The target is the glycine cleavage system H protein of a basidiomycete fungus. Its binding site here is a patch of strands and loops, where acidic side chains lie beside hydrophobic ones and exposed backbone.

Target sequence: MLRQFSTFARSKRSSPVARASFVRPVAASFAARRWASSTRYTIEHEWITYDDETYIGTIGITDYAAKSLGDVVFVELPNPSDEIATGDTIGSVESVKAASDIYAPVSGTVEEVNTALADQSSLLNKSPEQDGWLCKIKLTRPTEFDGLLTAEAYKAHCEGSED

The starting design is a helical minibinder of 76 residues: SDEEKEEIIEKLKIAIKVAPRRVKRLEKRIKKYKAKIAKGIRKKKNKSKIKQIKERIKETRIKIIILIILLIILLS

Folding the sequences together gives this model.
């Protein structure tokens, strides 16, 4: 079906996030997966890594947020099949000293949750941006991803919050 | 062992300390959904979320009572 090929080619012709990474001098440039996935951030200290081939976004909290919380003792995760909208509370992270709600960075349907966090909440402290992912969603409005903060904008946000 | 018993006691104290804060935050979340319902935003979905949150508050309060009882037993 020629319609299938045209849709396929159009979806790959210009990922809006693919071109910024060649000017990144930090070690993050060694993670050469930005063609198939890219990471954006919220002002509430969530990250989302979105794979535009599968429409799956992986959501977690940033290292900045994990350090601010201290030792994590409880994680609330959404349920699989939950439908979420941008800005919805989808869970929470609690430490001895503080608790924080987790807000959906984009709209989607929850596909998977990280059940390891029930037994090992310290994964959020050790590896918040990798093994400490919270949930995976299938995005229902992928254009919302383009409105999220880039790594550079998020870094500026964190530095502007420090005195 | 005595070391395992002390570790369990410390975990119970932390859980008892933080769980009331969780209830308070869940109550705030209910208020947010009630405000959305008052604005006419997705009434049926938000009423279902409130029901789920109320059940979690009930479960958390029961868990706090159980943790306190366990702590009393271990300290006796």
């Amino acid at each position: 079906m020629l319609r299938q090929f045209s849709t396929f080619a159009r979806s790959k012709r210009s990922s809006p996030v693919a071109r910024a990474s060649f000017v990144r001098p930090v070690a993050a440039s060694f993670a050469a997966r930005r063609w198939a996935s890219s990471t954006r951030y919220t002002i509430e200290h969530e990250w989302i890594t979105y794979d535009d081939e599968t429409y799956i976004g992986t959501i977690g909290i940033t290292d900045y947020a994990a350090k601010s919380l201290g030792d994590v003792v409880f994680v609330e995760l959404p349920n699989p099949s939950d439908e979420i909208a941008t800005g919805d509370t989808i869970g929470s992270v609690e430490s001895v000293k503080a608790a924080s709600d987790i807000y959906a960075p984009v709209s989607g349907t929850v596909e998977e949750v990280n059940t390891a966090l029930a037994d090992q909440s310290s994964l959020l402290n050790k590896s918040p941006e990798q093994d400490g992912w919270l949930c995976k969603i299938k995005l229902t409005r992928p254009t919302e991803f383009d409105g999220l903060l880039t790594a550079e904008a998020y870094k500026a946000h964190c530095e502007g919050s420090e005195d | 062992s005595d070391e395992e018993k002390e570790e369990i006691i410390e975990k119970l104290k932390i859980a008892i300390k933080v769980a009331p804060r969780r209830v308070k935050r869940l109550e705030k979340r209910i208020k947010k959904y009630k405000a959305k319902i008052a604005k006419g935003i997705r009434k049926k979905k938000n009423k279902s979320k409130i029901k789920q949150i109320k059940e979690r508050i009930k479960e958390t309060r029961i868990k706090i009572i159980i943790l306190i009882i366990l702590l009393i037993i271990l300290l006796s």

All structures and binding outcomes here come from computation, and none has been measured. Each candidate mutates the current lead, the best design so far. Residues belong to the binder unless identified as the target's.

Should I prioritize R22T, R29N and Y33F, all in helix 1? R22 packs against target F74 and pairs with target E94, R29 forms salt bridges to target E76 and D101, and Y33 grazes target T89. No, predicted binding falls sharply. No reliable bound arrangement emerges, plausibly because the salt bridges are gone, though the blame cannot be divided.

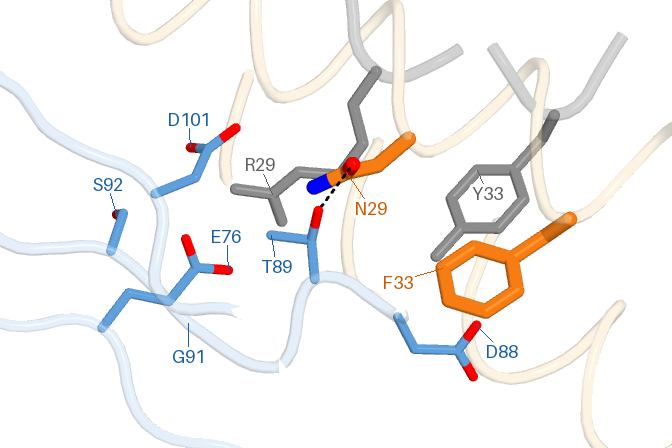
R29N and Y33F near target E76, T89 and D101, with old side chains gray, new ones orange and target residues blue. Each close-up shows one of several predicted models, with close polar atoms joined by dashes; only those that persist from model to model count as bonds in the text.

Is R29S alone an upgrade? Besides bridging target E76 and D101, R29 rests against target T89. No, it's a large predicted downgrade. The binder has no dependable placement, probably because a short, neutral serine cannot span those acids.

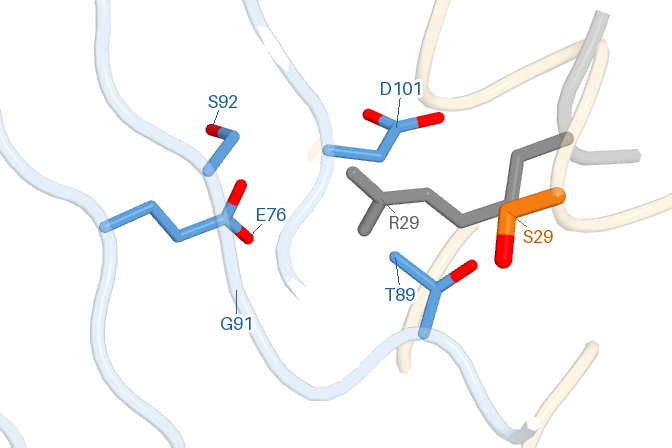
R29S beside target E76, T89 and D101.

Is L26Y harmful or helpful? L26, in helix 1, makes no consistent target contact. Helpful, the prediction says, and this becomes the current lead. Y26 lies against target E76, and R56 gains a hydrogen bond to the backbone of target L77. The ring likely reaches a surface that leucine cannot.

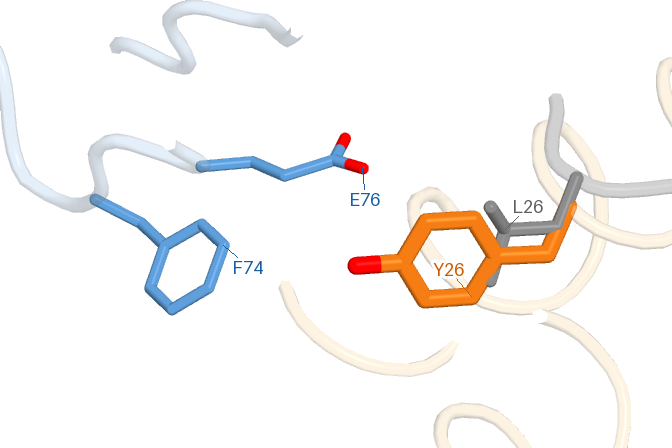
L26Y with target F74 and E76.

What happens to binding with R21M, K45S and R56L? In helix 1, R21 hydrogen-bonds to the backbone of target S95; in helix 2, K45 and R56 pair with target D88 and E76, respectively. Predicted binding gets much weaker. No convincing complex forms, perhaps because several polar links disappear together.

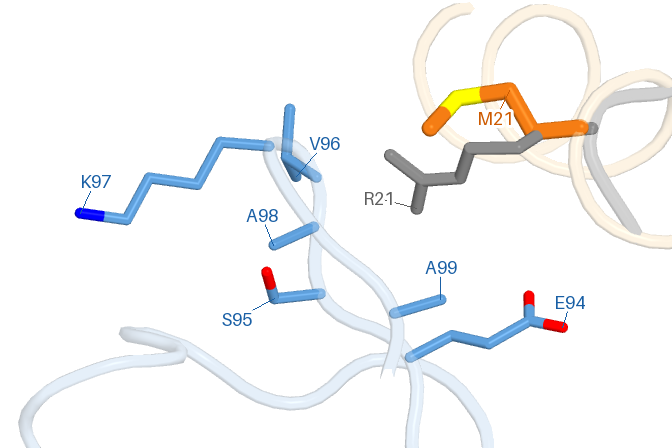
R21M beside target residues E94 to A99.

Should I prioritize R25K, R29L and Q52M? R25 in helix 1 bridges target E94 and D101, R29 bridges target E76 and D101, and Q52 in helix 2 brushes target N79. No, expected binding drops steeply. The docking is uncertain. Given R29S, losing R29 could suffice, so this says little about lysine at 25.

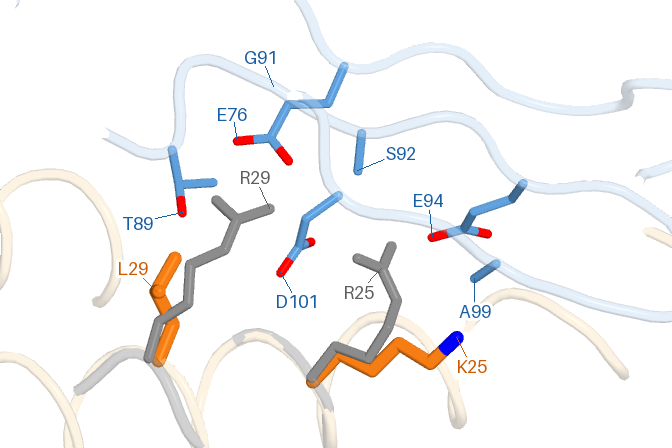
R25K and R29L overlaid on the earlier design's pose, near target E76, E94 and D101.

Is the combination V18K, R42S and R56V an upgrade? V18 in helix 1 contacts target V73 and E94, R42 in the loop pairs with target D88, and R56 holds target E76 and L77. No, it's a major computed downgrade. The binder finds no clear position. Lost salt bridges and a charge beside a hydrophobic residue may both contribute.

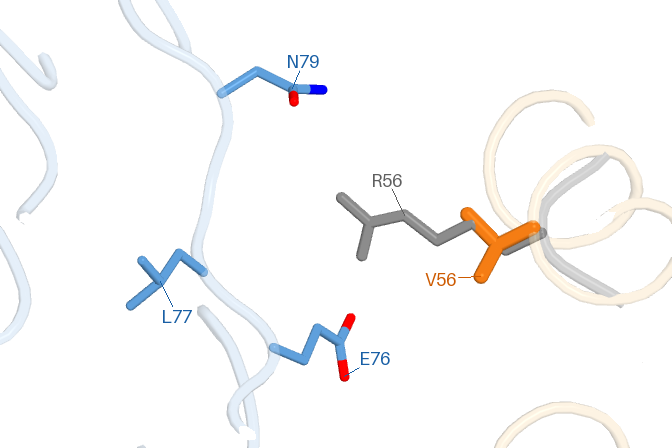
R56V overlaid on the earlier design's pose, with target E76, L77 and N79.

Are R21H, R29Q and Q52F harmful or helpful? R21 meets target S95 and A98, R29 bridges target E76 and D101, and Q52 skims target N79. Very harmful, by prediction. No trustworthy complex results, and the likeliest cause is replacing the arginines with shorter, largely neutral side chains.

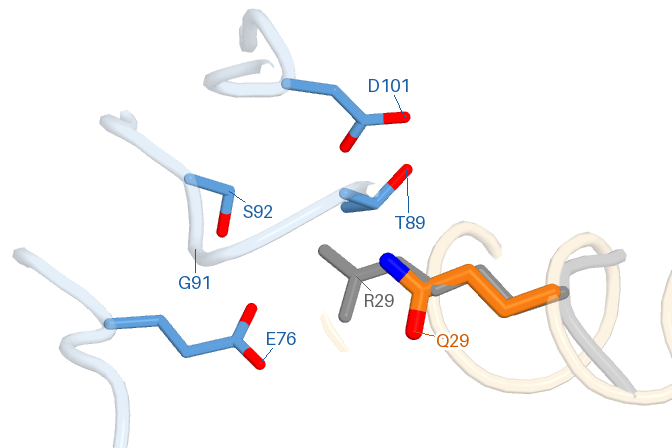
R29Q overlaid on the earlier design's pose, near target E76, T89 and D101.

What happens with R22I, R42N and R56N? These arginines form salt bridges to target E94, D88 and E76, respectively. Modelled binding weakens greatly. The binder's placement is unresolved, as might follow from removing so much positive charge opposite an acidic surface.

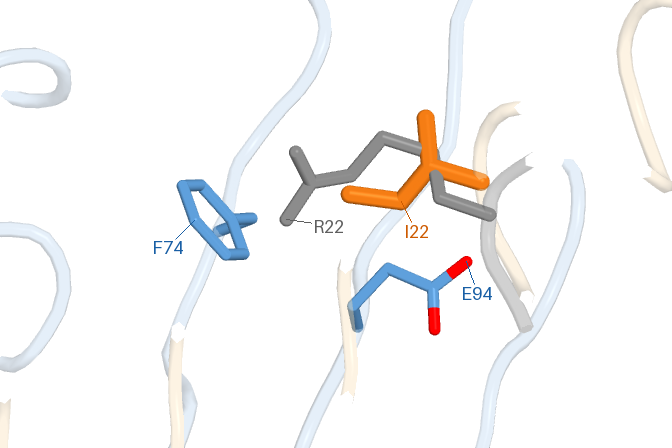
R22I with target F74 and E94.

Should I prioritize R22K? R22 lies against target F74 and E94 and forms a salt bridge with the latter. No, predicted binding falls a long way. There is no reliable complex even though the charge is kept, suggesting that arginine's flat guanidinium group matters for packing and hydrogen bonding.

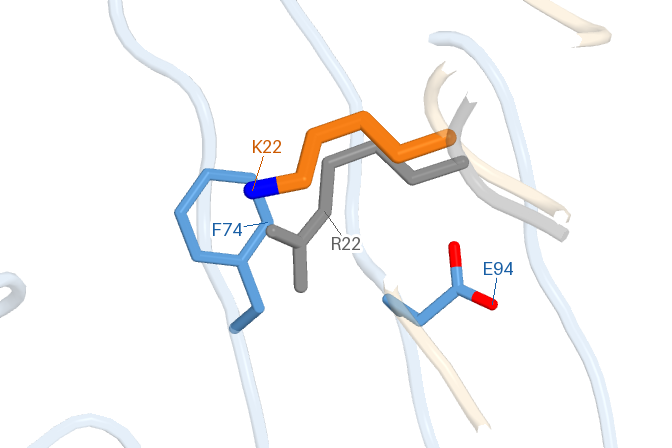
R22K with target F74 and E94.

Is Q52R an upgrade over the current lead? Q52 only just reaches target N79. No, it's a sideways move in the prediction, and is not kept. R52 pairs with target D82, K49 with target D88, and R25 gains contact with target S100. Exposed salt bridges may gain little over interactions with water.

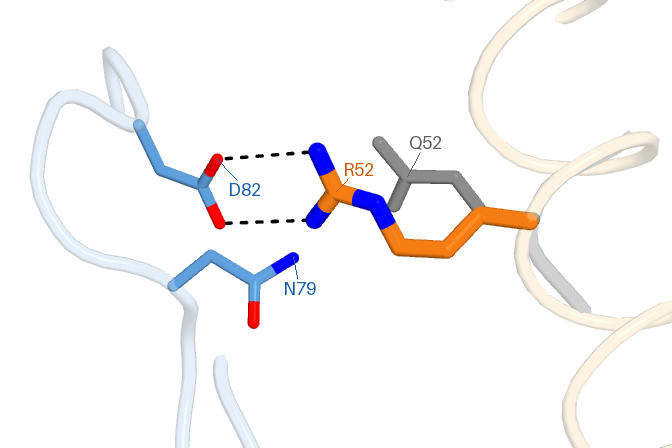
Q52R with target N79 and D82.

Are V18L, R21K and R56V harmful or helpful? V18 sits against target V73 and E94, R21 against target S95 and A98, and R56 against target E76 and L77. Strongly harmful, as modelled. L18 makes only glancing contacts, K21 and V56 make no lasting ones, and R25 loses its bridge to target D101. The interface seems to loosen beyond the mutated positions.

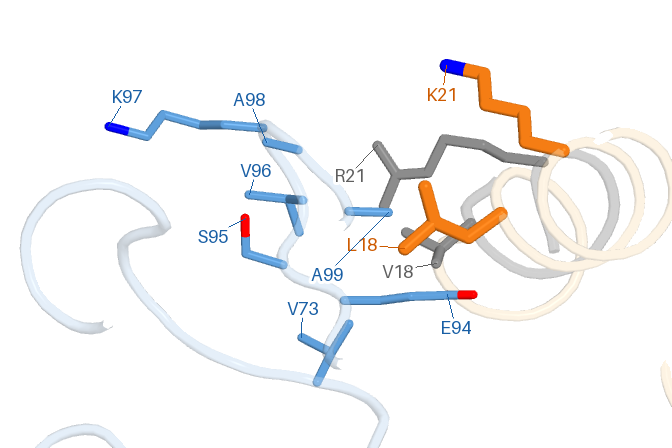
V18L and R21K near target V73, E94, S95 and A98.

What happens if we go with R21N, R42Y and R56L? R21 bonds to the backbone of target S95, while R42 and R56 pair with target D88 and E76. Predicted binding gets far weaker. N21 and Y42 disengage, and L56 merely grazes target E76. A new bond from R29 to the backbone of target G91 apparently cannot compensate.

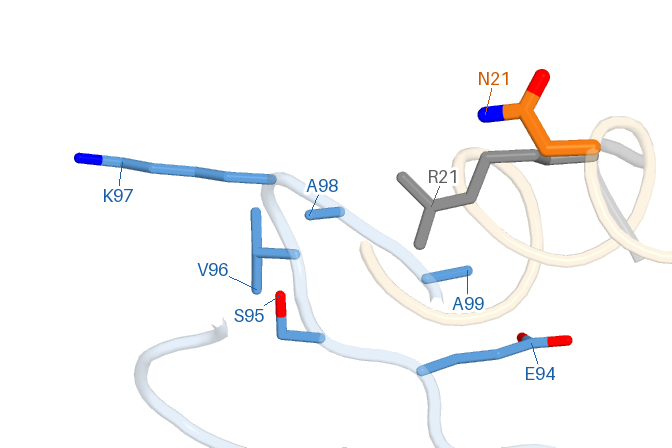
R21N beside target residues E94 to A99.

Should I prioritize I14L? I14, in helix 1, lightly touches target V73 and V96. No, predicted binding falls. L14 actually packs against both residues, so the contacts do not explain the loss.

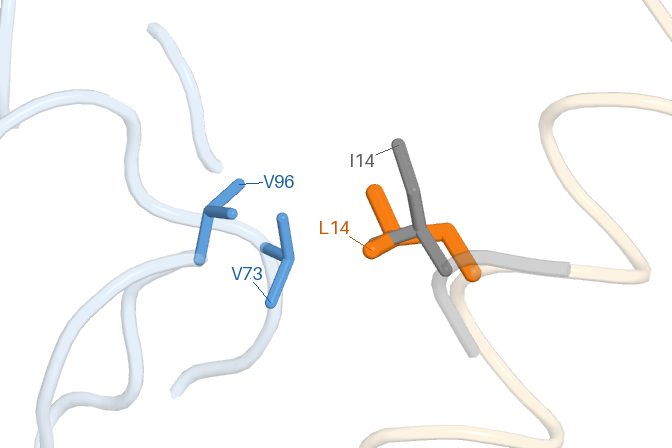
I14L with target V73 and V96.

Is R21M alone an upgrade? R21 bonds to the backbone of target S95 and leans on target A98. No, it's a severe predicted downgrade. M21 holds no steady contact, although I14 settles against target V73. Methionine cannot donate a side-chain hydrogen bond to backbone carbonyls, which is probably what this target loop needs.

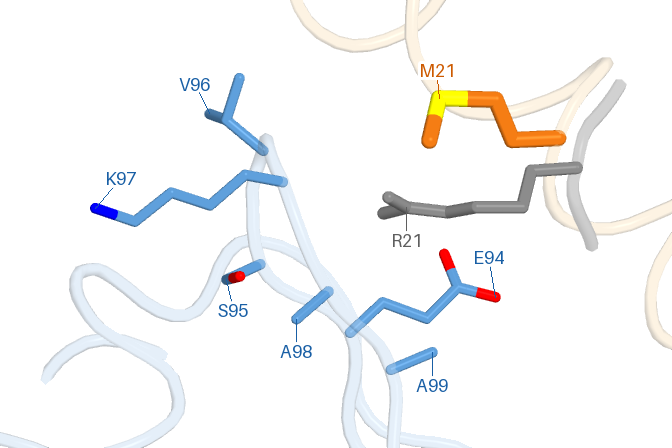
R21M near target S95, V96 and A98.

Is K45V harmful or helpful? K45 forms a salt bridge with target D88. Helpful, according to the prediction, and it joins L26Y in the current lead. V45 just brushes target E83, but K49 takes over target D88 and Q52 gains a hydrogen bond to target D82. The benefit may come from helix 2 seating differently.

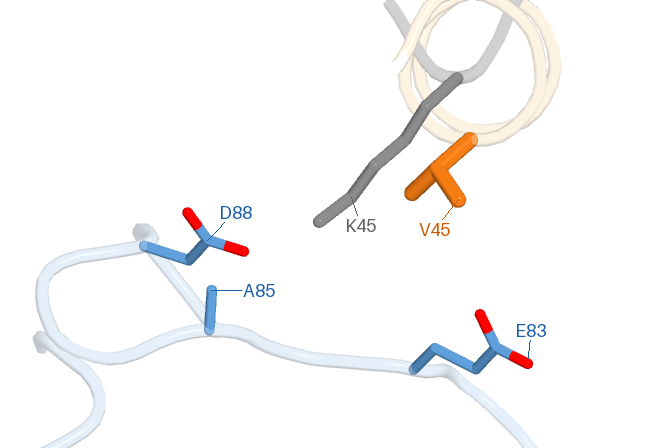
K45V with target E83, A85 and D88.

What happens to binding with I53Y? I53, in helix 2, has marginal contact with target E76. Nothing much; predicted binding is roughly unchanged, and the current lead stays. Y53 packs against and hydrogen-bonds to target E76, and V18 and K49 gain contacts. However, R25 lets go of target A99 and D101, and R29 of target T89, so gains and losses may cancel.

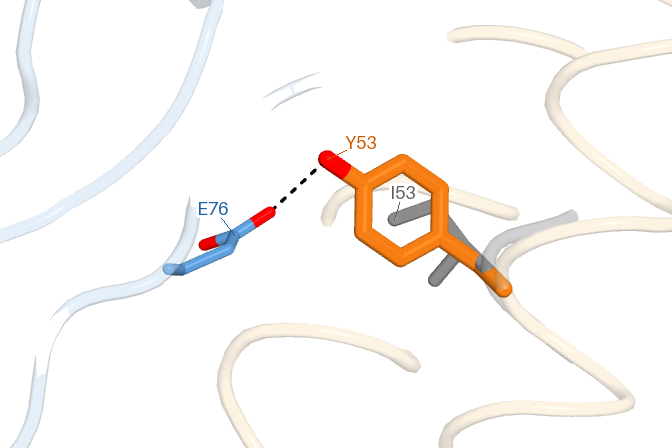
I53Y with target E76.

Should I prioritize I14L now that K45V is present? In this lead, I14 nestles against target V73 and V96. No, expected binding falls again. L14 keeps both partners. Isoleucine's branching may fit better, but the contacts offer no clear reason.

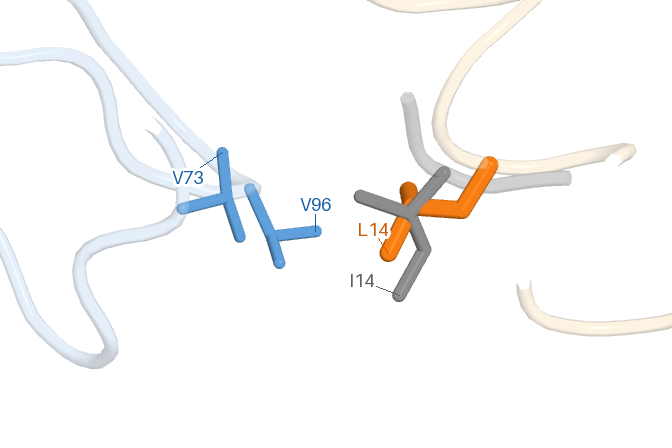
I14L beside target V73 and V96.

Is the combination P20K, Q52R and R56K an upgrade? P20 in helix 1 has no regular target contact, Q52 hydrogen-bonds to target N79 and D82, and R56 engages target E76, L77 and N79. Yes, it's a predicted upgrade and becomes the current lead. K20 stays off the target, R52 pairs with target D82, and K56 keeps the bridge to target E76. R21 gains a salt bridge to target E94 and a backbone bond to target A98, while R25 releases target S92 and E94. Removing proline may steady the helix around R21, but no mutation can be credited alone.

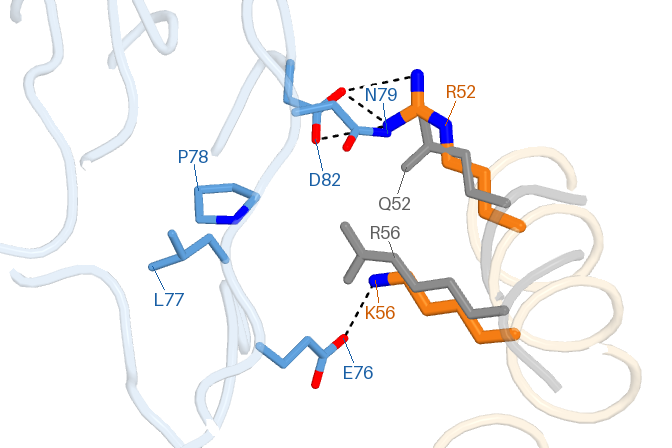
R56K and Q52R near target E76, N79 and D82.

Is Y26T harmful or helpful? Y26 rests against target E76. Very harmful, the prediction suggests. T26 makes no stable contact, and K49 loses its bridge to target D88. Like the original leucine, threonine probably lacks the ring's reach.

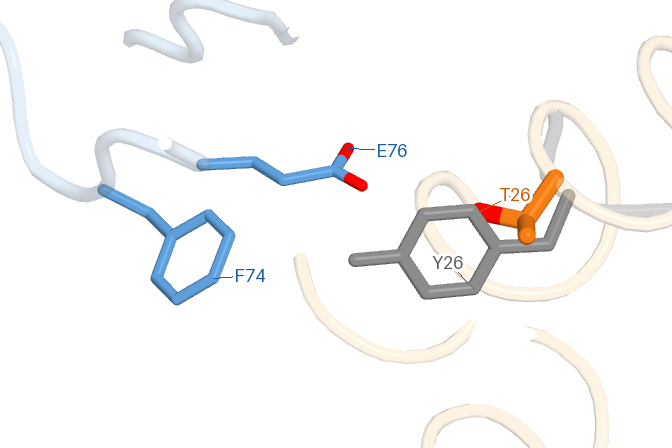
Y26T with target F74 and E76.

The best design carries P20K, L26Y, K45V, Q52R and R56K, and is predicted to bind far better than the start: SDEEKEEIIEKLKIAIKVAKRRVKRYEKRIKKYKAKIAKGIRKKVNKSKIKRIKEKIKETRIKIIILIILLIILLS

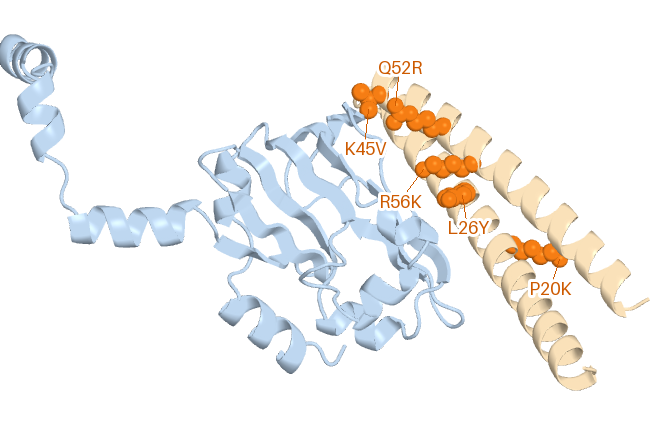
The final complex, with the target pale blue, the binder pale orange and side chains that differ from the start as orange spheres.

For this target, the predictions favor a row of arginines along helix 1. R21 bonds to the backbone of target S95, V96 and A98 and pairs with target E94. R22 engages target F74 and E94, and R29 spans target E76 and D101. A single substitution at each causes a large predicted loss, even lysine at 22. R25 also pairs with target D101, though it is never tested alone. Beside this row, the predictions prefer tyrosine at 26, against target E76, and isoleucine over leucine at 14, against target V96.

In the loop and helix 2, the favored design places R42 and K49 at target D88, R52 at target D82, and K56 at target E76. Every candidate that removes the charge at 42 or 56 fares badly, but always alongside other mutations. More charge is not automatically better, since valine outperforms lysine at 45 and Q52R alone changes little. The predictions argue against replacing the central arginines, shrinking residue 26, or adding contacts at the expense of established ones.